# A nanobody against a DUF6129 family protein

The target was a DUF6129 family protein from Aeromonadaceae, possibly a single domain of a longer chain. Its binding site combined an acidic helical patch, an adjoining loop and several largely nonpolar strand residues.

Target sequence: MAAISENLLVQIAAAVAKNGFDKAGRSTVQQQFPDIKLTYCLLDEMGPKEPFREYDGFSLFLVGNSDHCLSLTNILNEATGVVLAEE

Starting nanobody (VHH), numbered sequentially along the chain: QVQLQESGGGLVQPGGSLRLSCSASGSTSNIFVMGWYRQALGKQRELVANINRFSLTDYIDSVKGRFTISRDNAKNMVYLQMNSLKPEDTAVYFCNAKARVGSGSRDSEDYWGQGTQVTVSS

Predicted starting complex, target first:
Amino acid sequence: MAAISENLLVQIAAAVAKNGFDKAGRSTVQQQFPDIKLTYCLLDEMGPKEPFREYDGFSLFLVGNSDHCLSLTNILNEATGVVLAEE
Amino acid sequence: QVQLQESGGGLVQPGGSLRLSCSASGSTSNIFVMGWYRQALGKQRELVANINRFSLTDYIDSVKGRFTISRDNAKNMVYLQMNSLKPEDTAVYFCNAKARVGSGSRDSEDYWGQGTQVTVSS
């Protein structure tokens, strides 16, 4: 079970901010969090959905368990992954 | 260029159902959102539903619980299942696709189908 705690969320956001959004940076962050599903996109792909957290240069959305589709949640304990939407 | 082809429109009684289909062809690899818009006589075109490449969906309030957008992952197909249809749903329904202008670009272009008429009437 790869539930996301507040402390883990802080670590993910810091790693994303440090490593950036290019291929190498995304790979580095994924290697740091191998049990967490990390999905990268541009923010306009998320439409009007409200992010769980906003950071300088990107937004973070929580995703929970779903069949083969992303299912957004605003409940940290239900999240098993994140979407990192670059601004 | 992306080409969109709608089908499935028609005349139906209140409370009835229709399923709209949209196929995308051409340079489809840069499409990141597809959706349905509608335009009633004398009104502006309005969004009905969107679906992105992760299958996240969004709906206007008036159709929530009645309409379902879906996609076929093996094809560039998008569907709109319309249940519990009401006279106010009468409109021309347009398929839309948003695609990146080029590799690495943040800019997008909209592509539109020709539209399919949905009429909900006794």

Every structure and every effect on binding described here came from computational prediction, and none was measured.

In the starting model, the binder's CDR1 and CDR3 met the target's acidic D44 and E45, and CDR3 also reached L42, E86 and E87. CDR2 ran from the target's T39 and L70, past E45 and M46, to the loop at P48 and K49. Each round made replacements in the incumbent, the best design up to that point. All replacements were in the binder.

## The acidic patch and the neighboring loop

Round 1 combined R100K and R106L in CDR3. Both arginines had packed on the target's L42. R100 had formed salt bridges with D44 and E45, while R106 had paired with E86 and hydrogen-bonded to the backbone of E87. In simulations of the complex, the variant was predicted to bind far less favorably than the starting design. No reliable pose emerged. Lysine keeps the charge but lacks arginine's broad hydrogen-bonding group, and leucine has neither, so either replacement could have contributed.

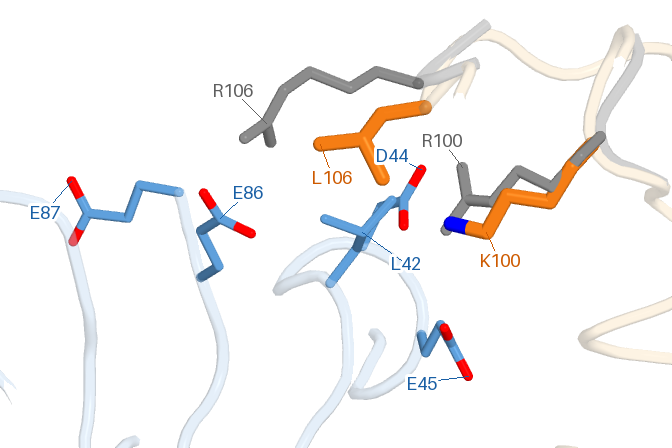
R100K and R106L laid onto the earlier pose near target L42, D44, E45, E86 and E87, with old side chains gray, new ones orange and target residues blue. These views use one predicted model apiece and draw its polar contacts as dashes; the description keeps to bonds found in a majority of the models.

Round 2 made D58W in CDR2, where the aspartate had rested on the target's P48 and formed a salt bridge with K49. Predicted affinity improved, and the variant became the incumbent. W58 packed on both P48 and K49. The binder's V33, L47 and L56 gained packing on the target's E45, P48 and S71, respectively, although T57 lost a backbone hydrogen bond to K49. An indole ring can cover a proline and the hydrocarbon stem of a lysine, which was probably worth more than an exposed charge pair.

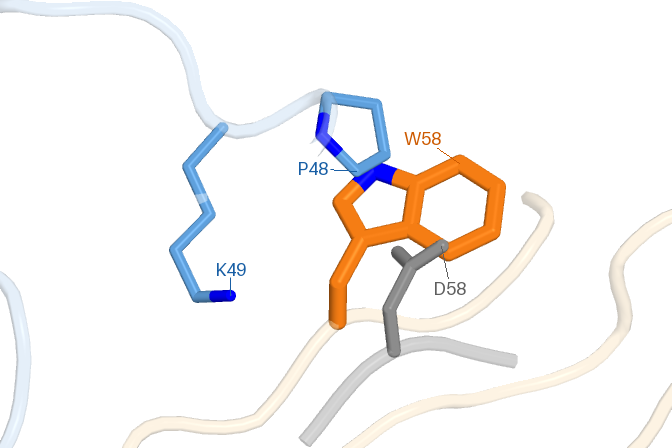
D58W beside target P48 and K49.

Round 3 paired F32H with F54D. F32 had packed on the target's D44 and E45, and F54 on T39 and C41. The pair was expected to weaken binding greatly. H32 kept only E45, and D54 merely grazed T39 and L70. The binder's N50 gained a hydrogen bond to K49, but V33 and N52 lost their hold on E45. A carboxylate on a largely nonpolar surface is a plausible cause, though the histidine may have shared the blame.

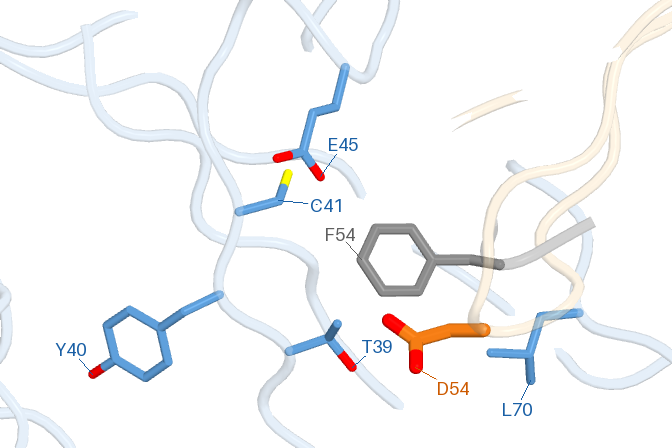
F54D with target T39, Y40, C41, E45 and L70.

Round 4 tried F32R and R100Y, replacing the ring that lay on the target's D44 and E45 and the arginine that paired with them. The simulated complex was much less favorable than the incumbent's. The model could not place the binder with confidence. The variant still offered a ring and a positive charge, so their exact positions apparently mattered.

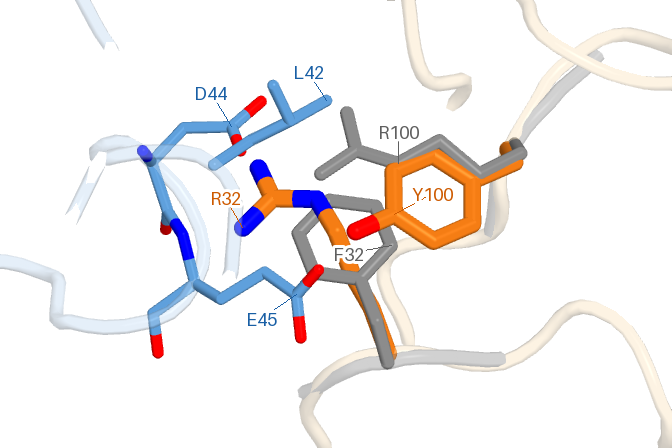
F32R and R100Y laid onto the earlier pose near target L42, D44 and E45.

## The strand surface and the contacts around it

Round 5 made L56V alone. The leucine had packed against the target's M46, L70, S71 and L72. Computed affinity worsened. V56 retained M46 and L72 but lost L70 and S71. Valine is shorter and branches closer to the backbone, so it probably fitted this nonpolar surface less completely.

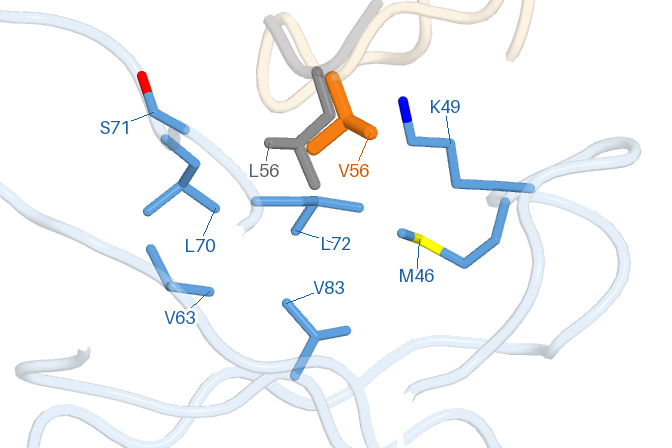
L56V among target M46, K49, V63, L70, S71, L72 and V83.

Round 6 combined S55Q and R106F. S55 had only brushed the target's L70, whereas R106 had engaged L42, E86 and E87. These replacements were expected to weaken binding sharply. No dependable pose was found. Phenylalanine can form neither a salt bridge nor a side-chain hydrogen bond, which may explain the loss, but the glutamine's effect could not be separated.

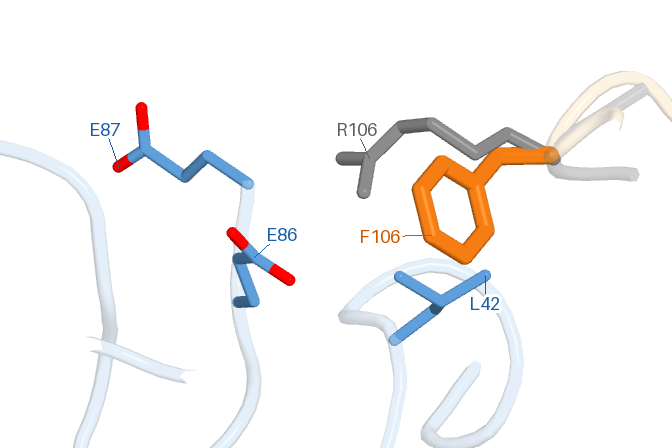
R106F near target L42, E86 and E87.

Round 7 brought F54Y together with R106S. F54 had lain on the target's T39 and C41, and R106 had paired with E86. As modelled, the variant bound far less favorably than the incumbent. Its placement was uncertain. Serine gave up both the reach and the charge of arginine, so the result said little about the tyrosine.

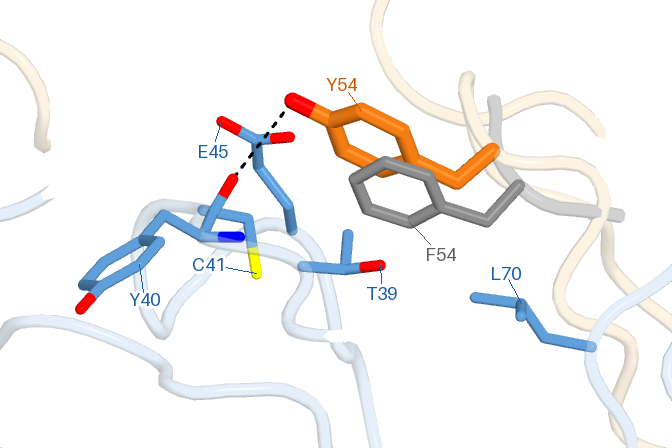
F54Y with target T39, Y40, C41, E45 and L70.

Round 8 introduced R53Y and R100N. Both arginines had formed salt bridges with the target's E45, and R100 with D44 as well. Predicted affinity fell. The binder adopted a different pose, in which Y53 lightly touched the target's L70 and N100 lightly touched Y40. Removing both charges probably left too little to hold it over the acidic patch.

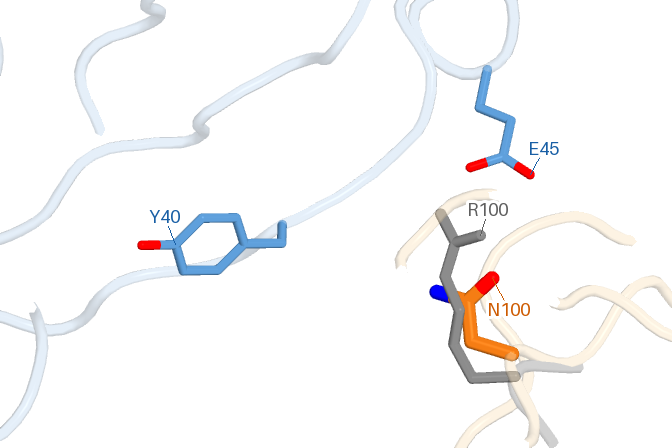
R100N near target Y40 and E45, with the old binder laid onto the new pose.

Round 9 tested F32N and T57Q. F32 had covered the target's D44 and E45, while T57 had scarcely reached K49. The pair was expected to bind much more weakly. No convincing pose remained. Since F32 had made the more substantial contact, losing its ring was the likelier cause, although that was not tested alone.

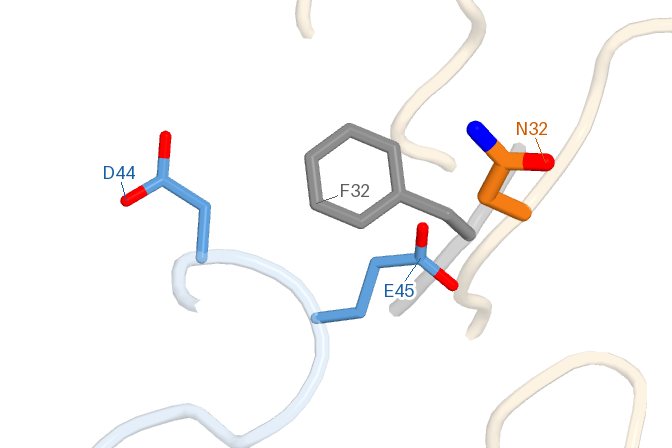
F32N beside target D44 and E45.

Round 10 combined F54H and L56D. F54 had packed on the target's T39 and C41, and L56 on M46 and the strand from L70 to L72. The modelled binding was far less favorable than the incumbent's. The binder had no well-defined position. Both replacements put polar groups where hydrocarbon had been, and stripping water from an aspartate without giving it a partner would be especially costly.

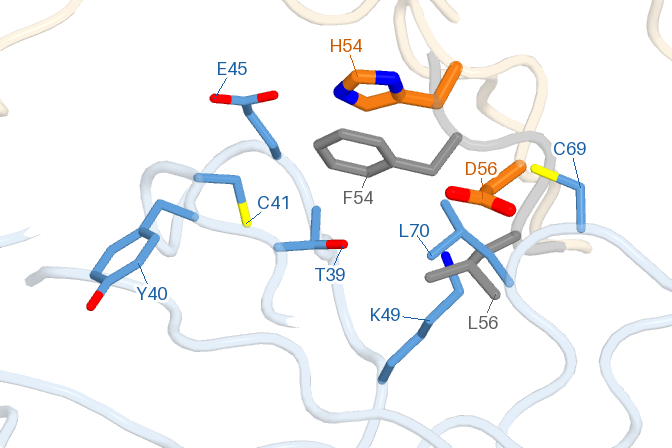
F54H and L56D with target T39, Y40, C41, E45, K49, C69 and L70.

Round 11 made R106V alone, replacing the arginine that touched the target's L42, E86 and E87. Affinity was predicted to decline. V106 still packed on L42, but the salt bridge and backbone hydrogen bond were gone. This isolated replacement suggested that R106 was valuable for its polar tip as well as its packing.

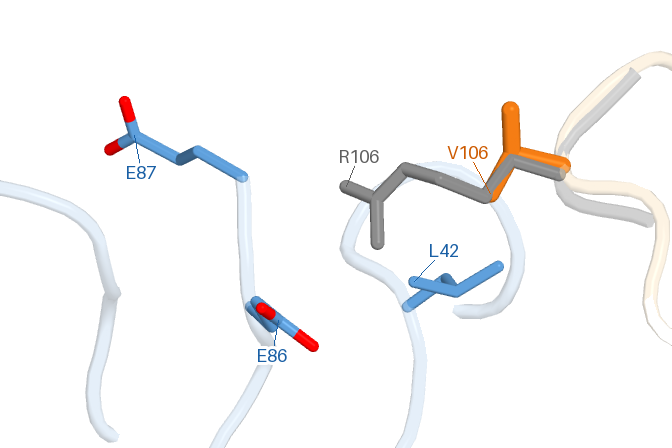
R106V near target L42, E86 and E87.

## CDR2 and its neighbors

Round 12 paired R53K with F54L. R53 had formed a salt bridge with the target's E45, and F54 had rested on T39 and C41. The pair was expected to improve binding, and both replacements were carried forward. K53 barely reached E45, while L54 kept T39 and exchanged C41 for V83. Leucine may have fitted the strand surface better than a flat ring, with lysine preserving the positive charge, but neither could be credited separately.

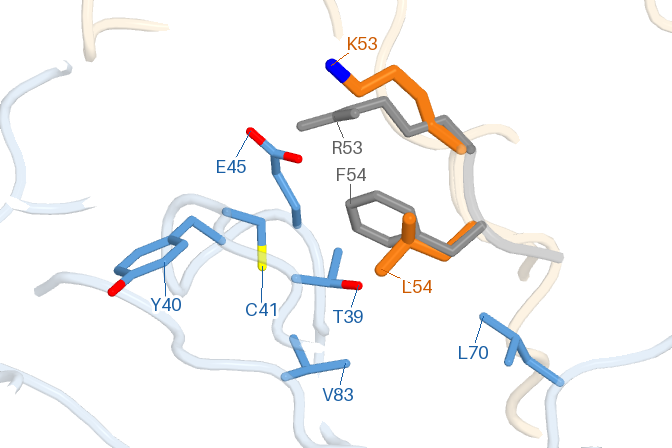
R53K and F54L with target T39, Y40, C41, E45, L70 and V83.

Round 13 tried N50D and N52T. N50 had lain at the edge of the target's P48 and K49, and N52 had hydrogen-bonded to the backbone of E45. Simulations predicted that the variant would bind much less favorably than the incumbent. D50 formed a salt bridge with K49, but T52 only grazed E45 and K49, and the binder's L54 lost the target's V83. The new charge pair apparently could not make up for the lost hydrogen bond and packing.

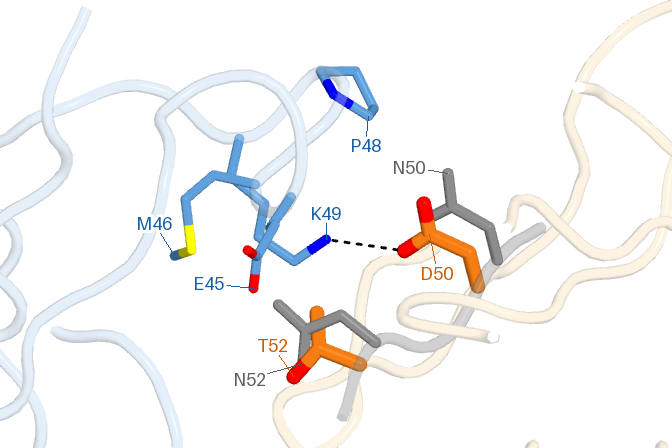
N50D and N52T near target E45, M46, P48 and K49.

Round 14 combined L54I and R100S. L54 had packed on the target's T39 and V83, and R100 had engaged L42, D44 and E45. Computed affinity dropped steeply. No trustworthy pose resulted. Losing the arginine's salt bridges seemed the larger chemical change, leaving the effect of isoleucine unresolved.

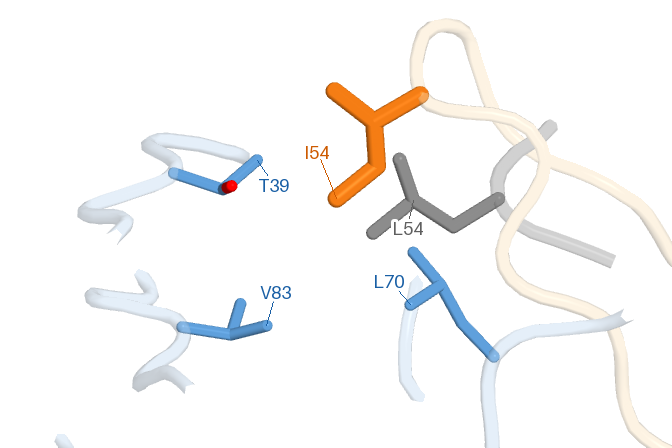
L54I beside target T39, L70 and V83.

Round 15 made L56I and T57N. L56 had by then contacted the target's M46, K49, L70, S71 and L72, while T57 barely met K49. Binding was expected to weaken greatly. I56 kept everything except S71, N57 made a backbone hydrogen bond to K49, and the binder's L54 lost the target's V83. Like valine, isoleucine branches near the backbone and may have shifted the loop, but these modest contact changes did not explain so large a loss.

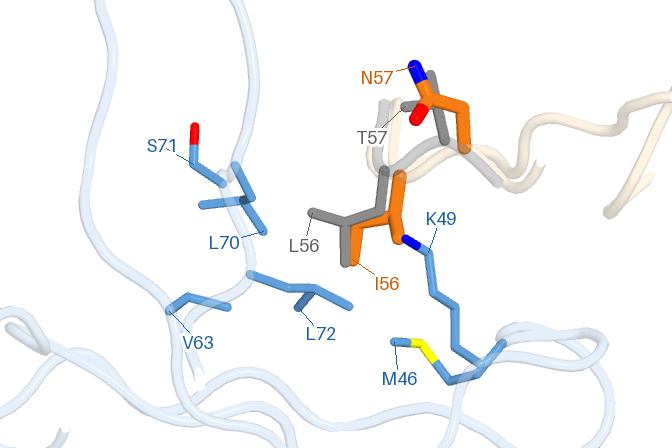
L56I and T57N with target M46, K49, V63, L70, S71 and L72.

Round 16 paired V33A with N50E. V33 had packed on the target's E45, and N50 had just brushed P48 and K49. The variant was predicted to bind more favorably and became the incumbent, carrying both replacements. A33 made no steady contact, E50 lightly touched the target from M46 to K49, and the binder's R100 gained packing on E45. The smaller alanine may have made room for R100, and glutamate may have suited the nearby K49, though it formed no salt bridge. Their contributions were not separated.

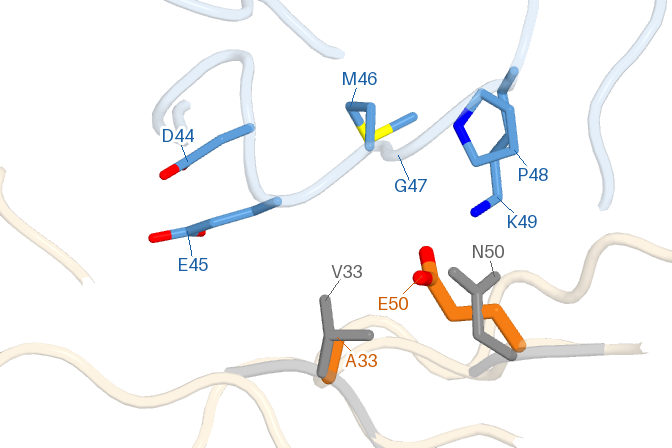
V33A and N50E near target D44, E45, M46, G47, P48 and K49.

## The acidic patch and the loop's edge

Round 17 combined R100S and S108Q. R100 had packed on the target's L42 and E45 and paired with D44 and E45, whereas S108 had barely touched D44. Predicted affinity worsened severely. The pose could not be established. R100S had now fared badly alongside different replacements, which pointed toward the missing arginine.

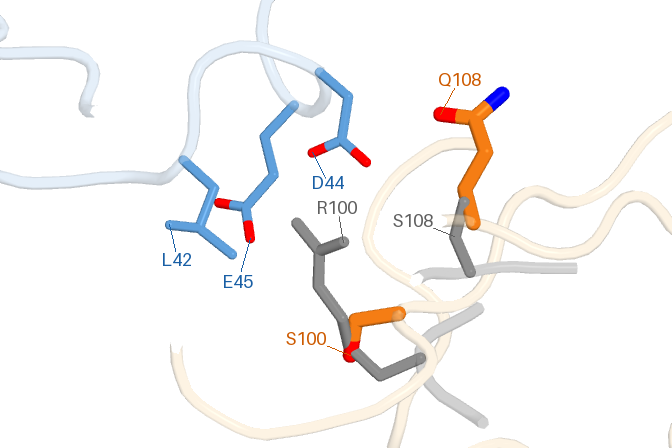
R100S and S108Q laid onto the earlier pose near target L42, D44 and E45.

Round 18 tested N52G and R100A. N52 had bonded to the backbone of the target's E45, and R100 to the D44 and E45 side chains. The pair was expected to weaken binding drastically. Again there was no credible pose. Neither small residue could supply those polar contacts, so the binder probably lost its grip on E45.

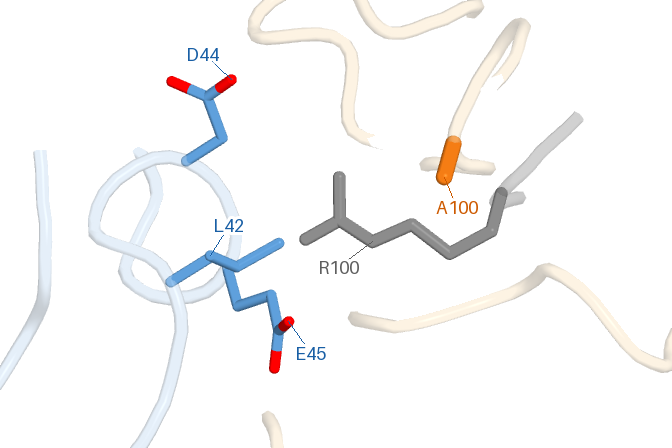
R100A near target L42, D44 and E45.

Round 19 made E50I, where the glutamate had skimmed the target from M46 to K49. In the modelled complex, the variant bound less favorably than the incumbent. I50 retained only a faint contact with P48. Glutamate's reach or its charge near K49 may have helped, although round 13 suggested that an acid here was not sufficient.

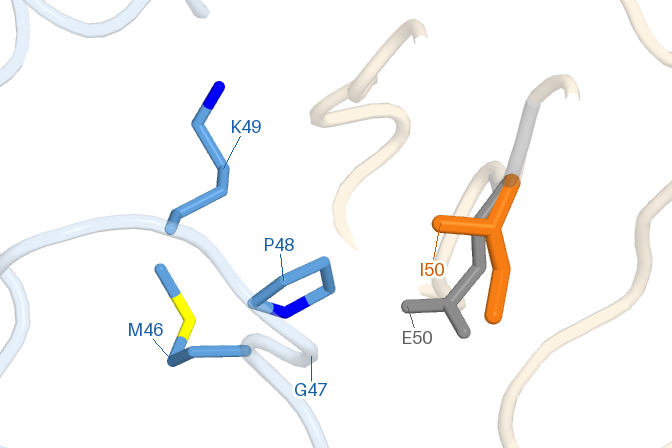
E50I beside target M46, G47, P48 and K49.

## The interface as a whole

The best design was the incumbent from round 16, carrying V33A, N50E, R53K, F54L and D58W. It was predicted to bind far better than the starting design, with a confidently modelled interface in which K53 formed a salt bridge with the target's E45.

Final sequence: QVQLQESGGGLVQPGGSLRLSCSASGSTSNIFAMGWYRQALGKQRELVAEINKLSLTWYIDSVKGRFTISRDNAKNMVYLQMNSLKPEDTAVYFCNAKARVGSGSRDSEDYWGQGTQVTVSS

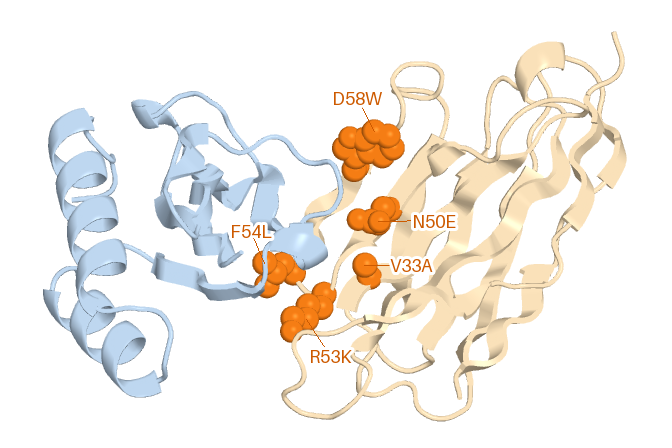
The final complex, with the target pale blue, the binder pale orange and side chains that differ from the start as orange spheres.

The predictions favored positive charge facing the target's acids: the binder's R100 at D44 and E45, K53 at E45, and R106 at E86. They also favored keeping F32 over the acidic patch and N52 bonded to the E45 backbone. Every variant lacking R100, F32 or N52 fared worse, though always with a second replacement present.

Elsewhere, the predictions favored well-fitted nonpolar side chains: the binder's L54 on the target's T39 and V83, L56 on M46 and the L70 to L72 strand, and W58 on P48 and K49, with framework L47 also against P48. Alanine at binder position 33 and glutamate at 50 were favored as a pair. The changes to avoid, on this computed evidence, were removing either CDR3 arginine, putting polar or charged groups at 54 and 56, using a β-branched residue at 56, and gaining a salt bridge to K49 at the expense of packing or the E45 backbone bond.